Client: The target is nicotinic acid mononucleotide adenyltransferase from Flavobacteriales, possibly just one domain of it: MKNIIFVFVFLVASYSFSQDNLKKVTTVEKGDLIEATYYSANGSIEQQGTFNKEGKLHGLWVGYNAEGEKVTSGNYENGKKVGKWLFWNDDTLKEVNYENSQISSVVEKDKNSKIVY

The starting minibinder is: DDEELVEEVLKILRAMLIKMMAQINVILIALEPPDEEEEEEENGEEAEIVRILKIILRRLQPILKFVNALQ

The predicted pose of the binder on its target:
């Protein structure tokens, strides 16, 4: 009895069914990394970044809102956030710094600051 | 012949695992706040979804690692 083949057929069927309910994604292997691009229903990019061969987040990741504006940007290593991360909300830009997979600092700025004189 | 079939099946399985994990990871990125360590106070539907997705992802990672080793 080939349980591996049965599991594969089940996964293929489940995957095909799930594509109707999940966001469109493309993947391309680039060396030791897998580049993934996620699209909205209108074809614009919502997320883009890379995975390592273990399927963990790795490298630069950028996310966008429906208007095409960045809402997240930062780096992963082995599925953990590292370095400086930027998060854009309606009124603020939050800068989060990671060291040793832990938050080392958080800085919040008003991204809607008006140009002053 | 049988070995070629198994190899092709594993290649397709690997590709599907990668896409499934990519889908899960992008959902987690969208749902995780910047100061995740402070989110213990967020106990609603979003926290439950994040927990379940992390469990699924953790279960899929060794499977992908195994399939990659079979190449």
């Amino acid at each position: 009895m080939k349980n591996i083949i049965f599991v594969f057929v089940f996964l293929v069927a489940s995957y095909s069914f799930s594509q109707d309910n999940l966001k469109k994604v493309t993947t391309v292997e680039k060396g030791d990394l897998i580049e993934a691009t996620y699209y909205s229903a209108n074809g614009s990019i919502e997320q883009q970044g890379t995975f390592n061969k273990e399927g963990k987040l790795h490298g630069l990741w950028v996310g966008y809102n429906a208007e095409g504006e960045k809402v997240t940007s930062g780096n992963y290593e082995n599925g953990k956030k590292v370095g400086k991360w930027l998060f854009w909300n309606d009124d603020t830009l939050k800068e989060v710094n990671y060291e040793n997979s832990q938050i080392s600092s958080v800085v919040e700025k008003d991204k809607n600051s008006k140009i002053v004189y | 012949d049988d070995e070629e079939l198994v190899e092709e099946v594993l290649k397709i399985l690997r590709a599907m695992l990668i896409k499934m994990m990519a889908q899960i990871n992008v959902i987690l990125i969208a749902l995780e706040p910047p100061d995740e360590e402070e989110e213990e106070e967020e106990n609603g539907e979003e926290a439950e979804i994040v927990r379940i997705l992390k469990i699924i992802l953790r279960r899929l990672q060794p499977i992908l690692k195994f399939v990659n080793a079979l190449q």

Where does it sit?

Consultant: Its first helix runs from a hydrophobic target helix bearing Phe8, Leu11 and Tyr15 across strands bearing Tyr38, Phe51 and Trp61. Its loop reaches target Phe87, and its second helix meets the target loop around Glu54. All structures and binding effects here are predictions, with no binder made or tested.

Client: What do p.Val6Ile and p.Leu70Gln do together?

Consultant: They are predicted to be harmless, and the baseline, our best design so far, stays. Binder Val6, in the first helix, has no steady contact, while the longer isoleucine reaches target Ile4. Binder Met16 loses target Val12. Position 70, in the second helix, has no lasting contact either way.

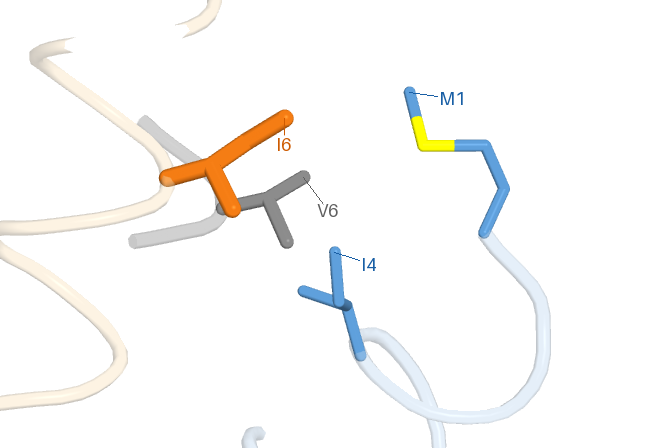
Substitution p.Val6Ile near target Met1 and Ile4, with the old side chain gray, the new one orange and target residues blue. The close-ups each come from a single predicted structure, whose polar contacts are dashed; the text follows the consensus of the predictions, so the two can differ.

Client: And p.Val26Gly?

Consultant: It outperforms in silico and becomes the baseline. Binder Val26, in the first helix, packs against target Tyr38, whereas glycine only grazes Tyr38 and Lys23. Binder Gln23 also loses contacts. Glycine usually costs helix stability, so I infer that removing the side chain compensates by letting the helix sit closer to the strands.

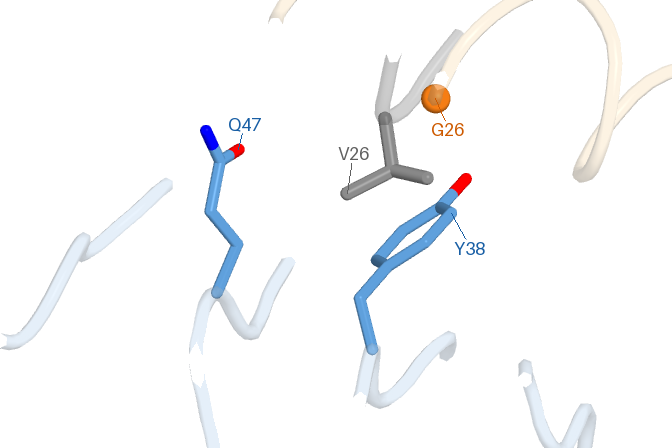
Substitution p.Val26Gly beside target Tyr38 and Gln47.

Client: What about p.Ile29Val, a turn further along?

Consultant: The calculation favors it, so it joins the baseline. Isoleucine rests against target Gln47 and Trp61. With valine the binder shifts, keeping Trp61 and trading Gln47 for Leu57 and Tyr76. The shorter side chain probably nests better in this hydrophobic patch.

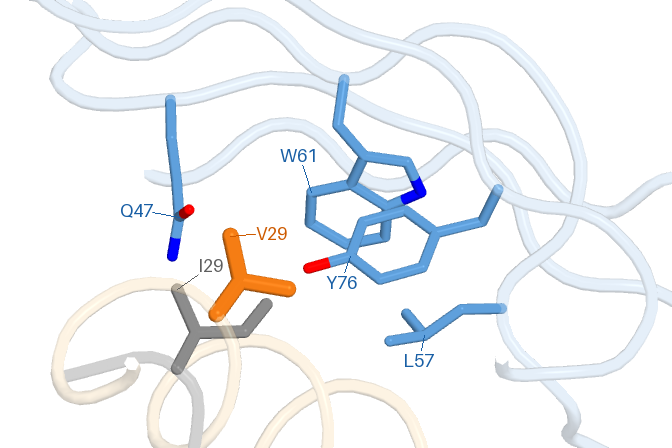
Substitution p.Ile29Val among target Gln47, Leu57, Trp61 and Tyr76.

Client: How do p.Pro34Phe and p.Leu64Asp fare?

Consultant: The pair underperforms in silico and is dropped. In the binder loop, phenylalanine keeps proline's contact with target Phe87 but loses its backbone hydrogen bond to Tyr98. In the second helix, Asp64 exchanges packing on target Glu54 for a salt bridge with Lys53. The binder moves, and its Asp35 loses target Lys94. Neither substitution can be blamed individually.

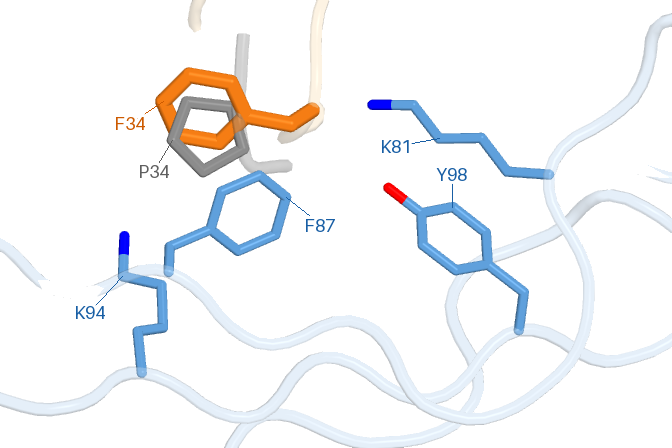
Substitution p.Pro34Phe with target Lys81, Phe87, Lys94 and Tyr98.

Client: What does p.Glu39Val do?

Consultant: It is neutral in the calculation and is not kept. Neither side chain at this loop position holds on to the target, which may explain why the charge is dispensable, although the binder shifts.

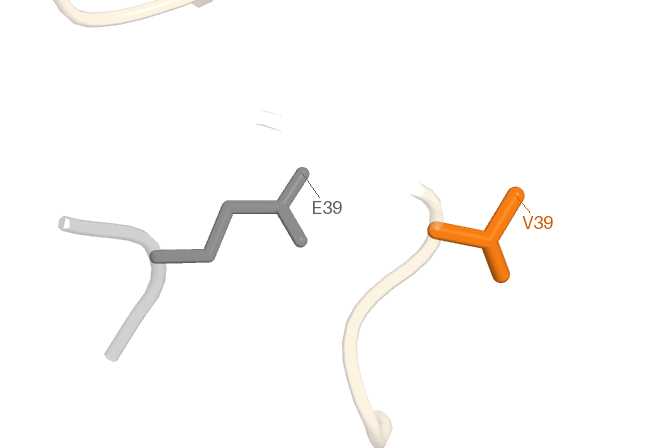
Substitution p.Glu39Val, with the old binder laid onto the new pose and no target residue close enough to draw.

Client: And p.Ala30Lys with p.Leu64Ala?

Consultant: Together they are predicted to be harmless, leaving the baseline in place. Binder Ala30 only brushes target Gln47; lysine forms a salt bridge with Glu46 but approaches the like-charged Lys23. Ala64 gives up most of leucine's contact with target Glu54. Gains and losses may cancel.

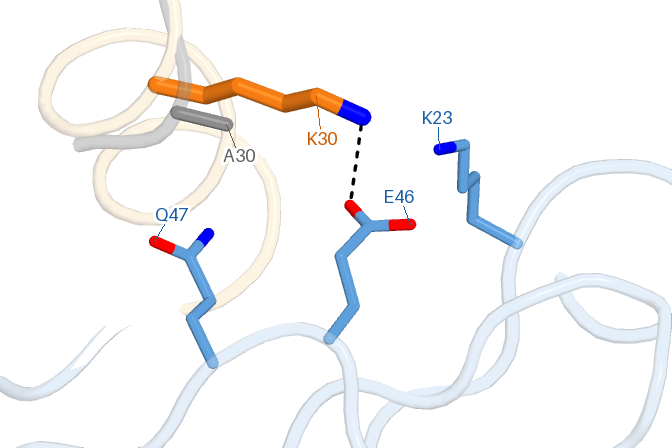
Substitution p.Ala30Lys near target Lys23, Glu46 and Gln47.

Client: What happens with p.Met21Ile and p.Pro33Asn?

Consultant: This design is favored by the calculation, and both substitutions carry forward. In the first helix, Ile21 keeps methionine's contact with target Gly55 and adds Phe51. In the loop, Pro33 offers a backbone hydrogen bond to target Lys81, while asparagine bonds to Tyr76 and Lys81 and lies against Trp85 and Phe87. Branched hydrocarbon suits an aromatic face and an amide suits polar partners, but the binder also shifts, and the credit cannot be divided.

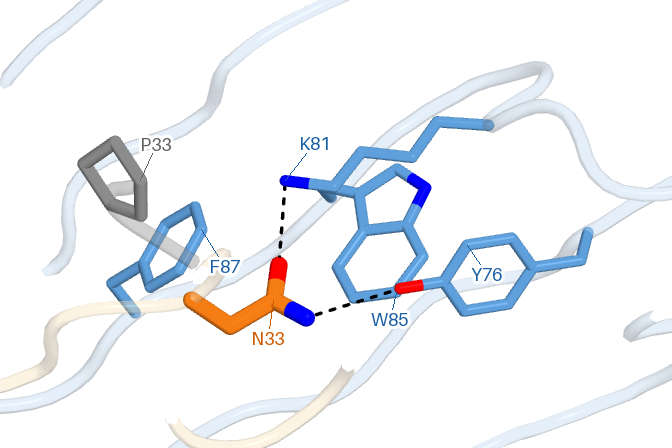
Substitution p.Pro33Asn among target Tyr76, Lys81, Trp85 and Phe87.

Client: How about p.Met20Gln with p.Ile56Arg?

Consultant: They make no real difference in silico and are not adopted. Binder Met20 packs against Leu11 on the target helix, whereas glutamine merely skims Ser16. In the second helix, Ile56 has no steady partner and arginine only grazes target Tyr15.

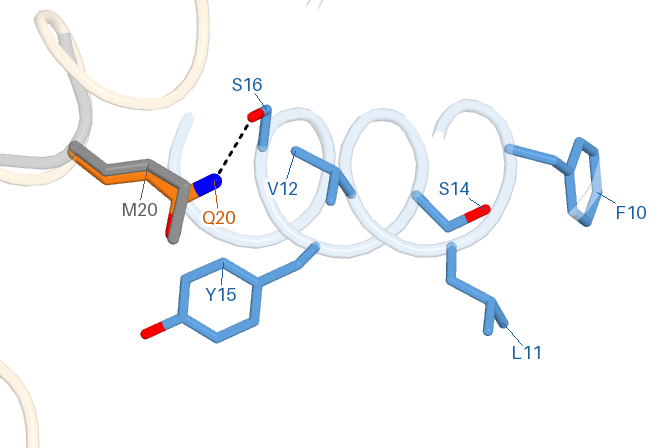
Substitution p.Met20Gln near target Leu11, Ser14, Tyr15 and Ser16.

Client: And p.Ala22Val with p.Ile56Arg?

Consultant: That combination is disfavored by the calculation and discarded. Binder Ala22, in the first helix, touches target Phe51 and makes a backbone hydrogen bond to Tyr38. Valine keeps both and adds packing on Val25, Thr27 and Tyr38, but binder Ile18 loses target Thr27 and Ile21 loses Phe51. Arg56 finds no partner. Crowding at 22 is plausible, though this pair cannot establish it.

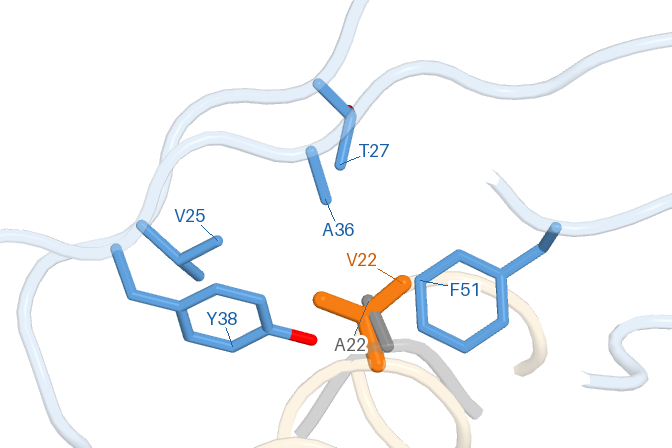
Substitution p.Ala22Val among target Val25, Thr27, Tyr38 and Phe51.

Client: What does p.Ile56Arg do alone?

Consultant: It is predicted to be harmless, and the baseline stands. Neither residue steadily touches the target. Binder Lys19 loses its hydrogen bond to the backbone of target Val25, at no apparent cost. That points to valine as the previous design's problem.

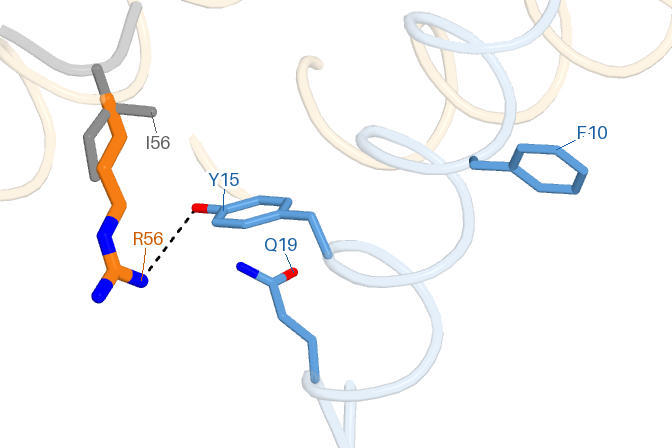
Substitution p.Ile56Arg with target Phe10, Tyr15 and Gln19.

Client: And p.Ile63Lys?

Consultant: The calculation is indifferent, so isoleucine stays. This second-helix residue only brushes target Val7, and lysine makes no lasting contact, so there seems little to lose.

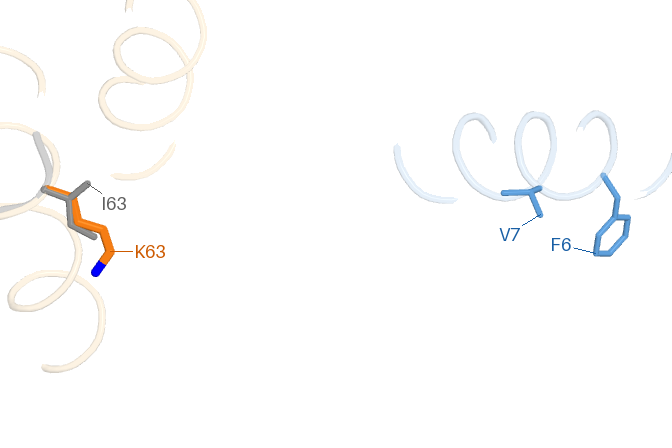
Substitution p.Ile63Lys near target Phe6 and Val7.

Client: What about p.Met20Gln by itself?

Consultant: It performs like the baseline in silico and is not kept. Glutamine gives up target Leu11 but hydrogen-bonds to Ser14 and lies against Ser14 and Phe17. Its partners differ from those in the paired design, suggesting a loose, tolerant position.

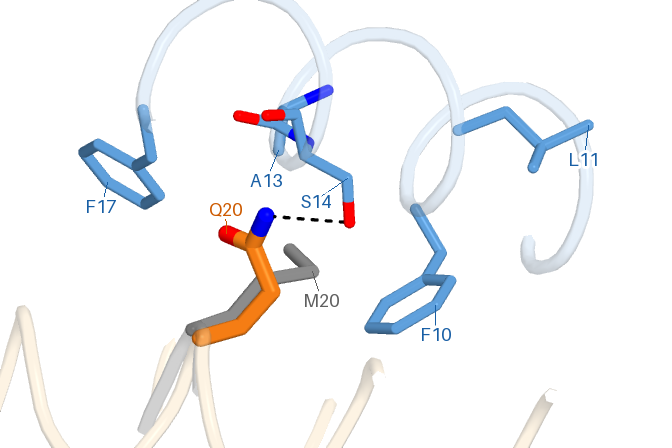
Substitution p.Met20Gln near target Leu11, Ser14 and Phe17.

Client: And p.Ala22Val by itself?

Consultant: It is predicted to be very harmful, so alanine stays. Valine again adds packing on target Val25, Thr27 and Tyr38, while binder Ile18 and Ile21 lose Thr27 and Phe51. I infer that its branch wedges the helix away from the strands, gaining contacts at its neighbors' expense.

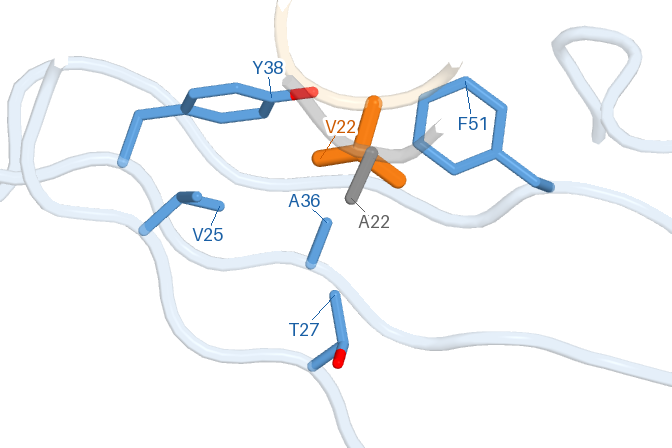
Substitution p.Ala22Val beside target Val25, Thr27, Ala36, Tyr38 and Phe51.

Client: How does p.Asn68Gln fare?

Consultant: It is neutral in the calculation and is left out. Both amides, late in the second helix, hydrogen-bond to the backbone of target Lys53. Binder Gln61, Leu64 and Lys65 stop packing on target Glu54, which suggests that packing contributes little.

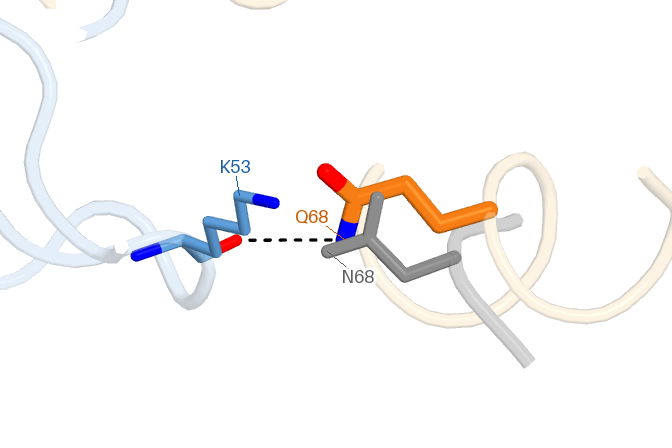
Substitution p.Asn68Gln beside target Lys53.

Client: And p.Glu37Ser with p.Ile49Leu?

Consultant: They are predicted to be harmless, and the baseline holds. Neither binder position, 37 in the loop or 49 in the second helix, steadily engages the target before or after.

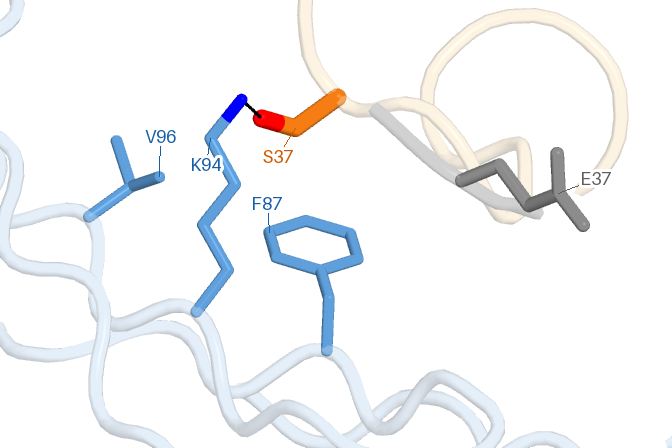
Substitution p.Glu37Ser, with the old binder laid onto the new pose, and target Phe87, Lys94 and Val96.

Client: What does p.Ala22Ile do?

Consultant: It underperforms badly in silico and is dropped. Like valine, isoleucine adds packing on target Val25, Thr27 and Tyr38, while binder Ile18 and Ile21 lose the same partners. Both results fit a space too tight for a branched side chain.

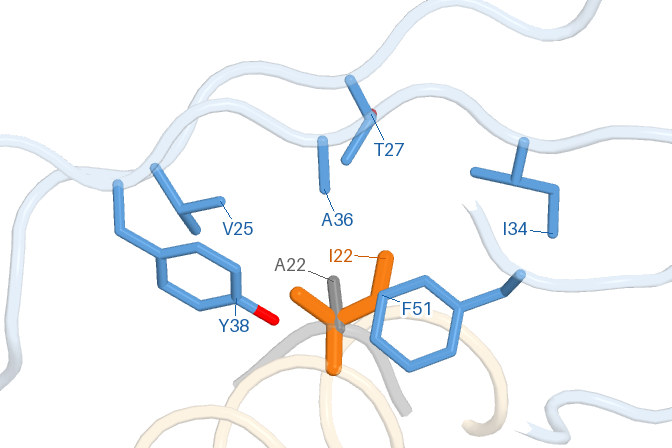
Substitution p.Ala22Ile among target Val25, Thr27, Ile34, Tyr38 and Phe51.

Client: Which design is best overall?

Consultant: The one carrying p.Val26Gly, p.Ile29Val, p.Met21Ile and p.Pro33Asn, which far outperforms the start in silico and has a confidently predicted interface: DDEELVEEVLKILRAMLIKMIAQINGILVALENPDEEEEEEENGEEAEIVRILKIILRRLQPILKFVNALQ

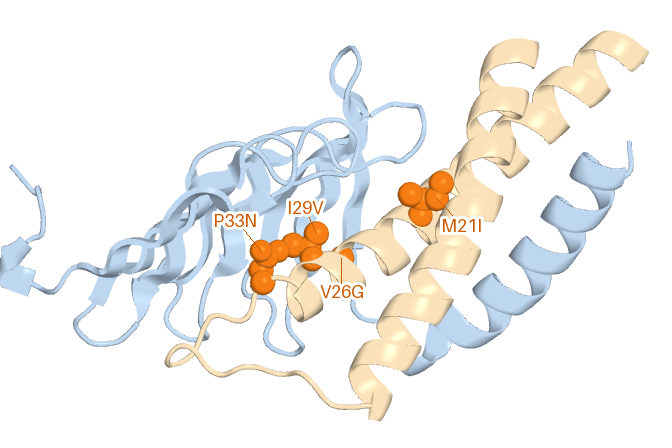
The final complex, with the target pale blue, the binder pale orange and side chains that differ from the start as orange spheres.

Client: So what does this target want from a binder?

Consultant: The predictions favor a helix with small residues facing the strands: alanine at binder position 22 and glycine at 26. Both make backbone hydrogen bonds to target Tyr38 in the final model, and Gly26 also bonds to Gln47. Around them sit branched hydrophobic residues, with binder Ile18 and Ile21 on target Phe51, and Val29 on Leu57, Trp61 and Tyr76. Binder Asn33, favored together with Ile21, supplies an amide for target Tyr76 and Lys81.

Binder positions 20, 39, 56, 63 and 68 tolerate the substitutions tried without predicted gain. The calculation argues against pairing Phe34 with Asp64 and, most strongly, against valine or isoleucine at 22, where extra contacts appear to spoil the surrounding fit.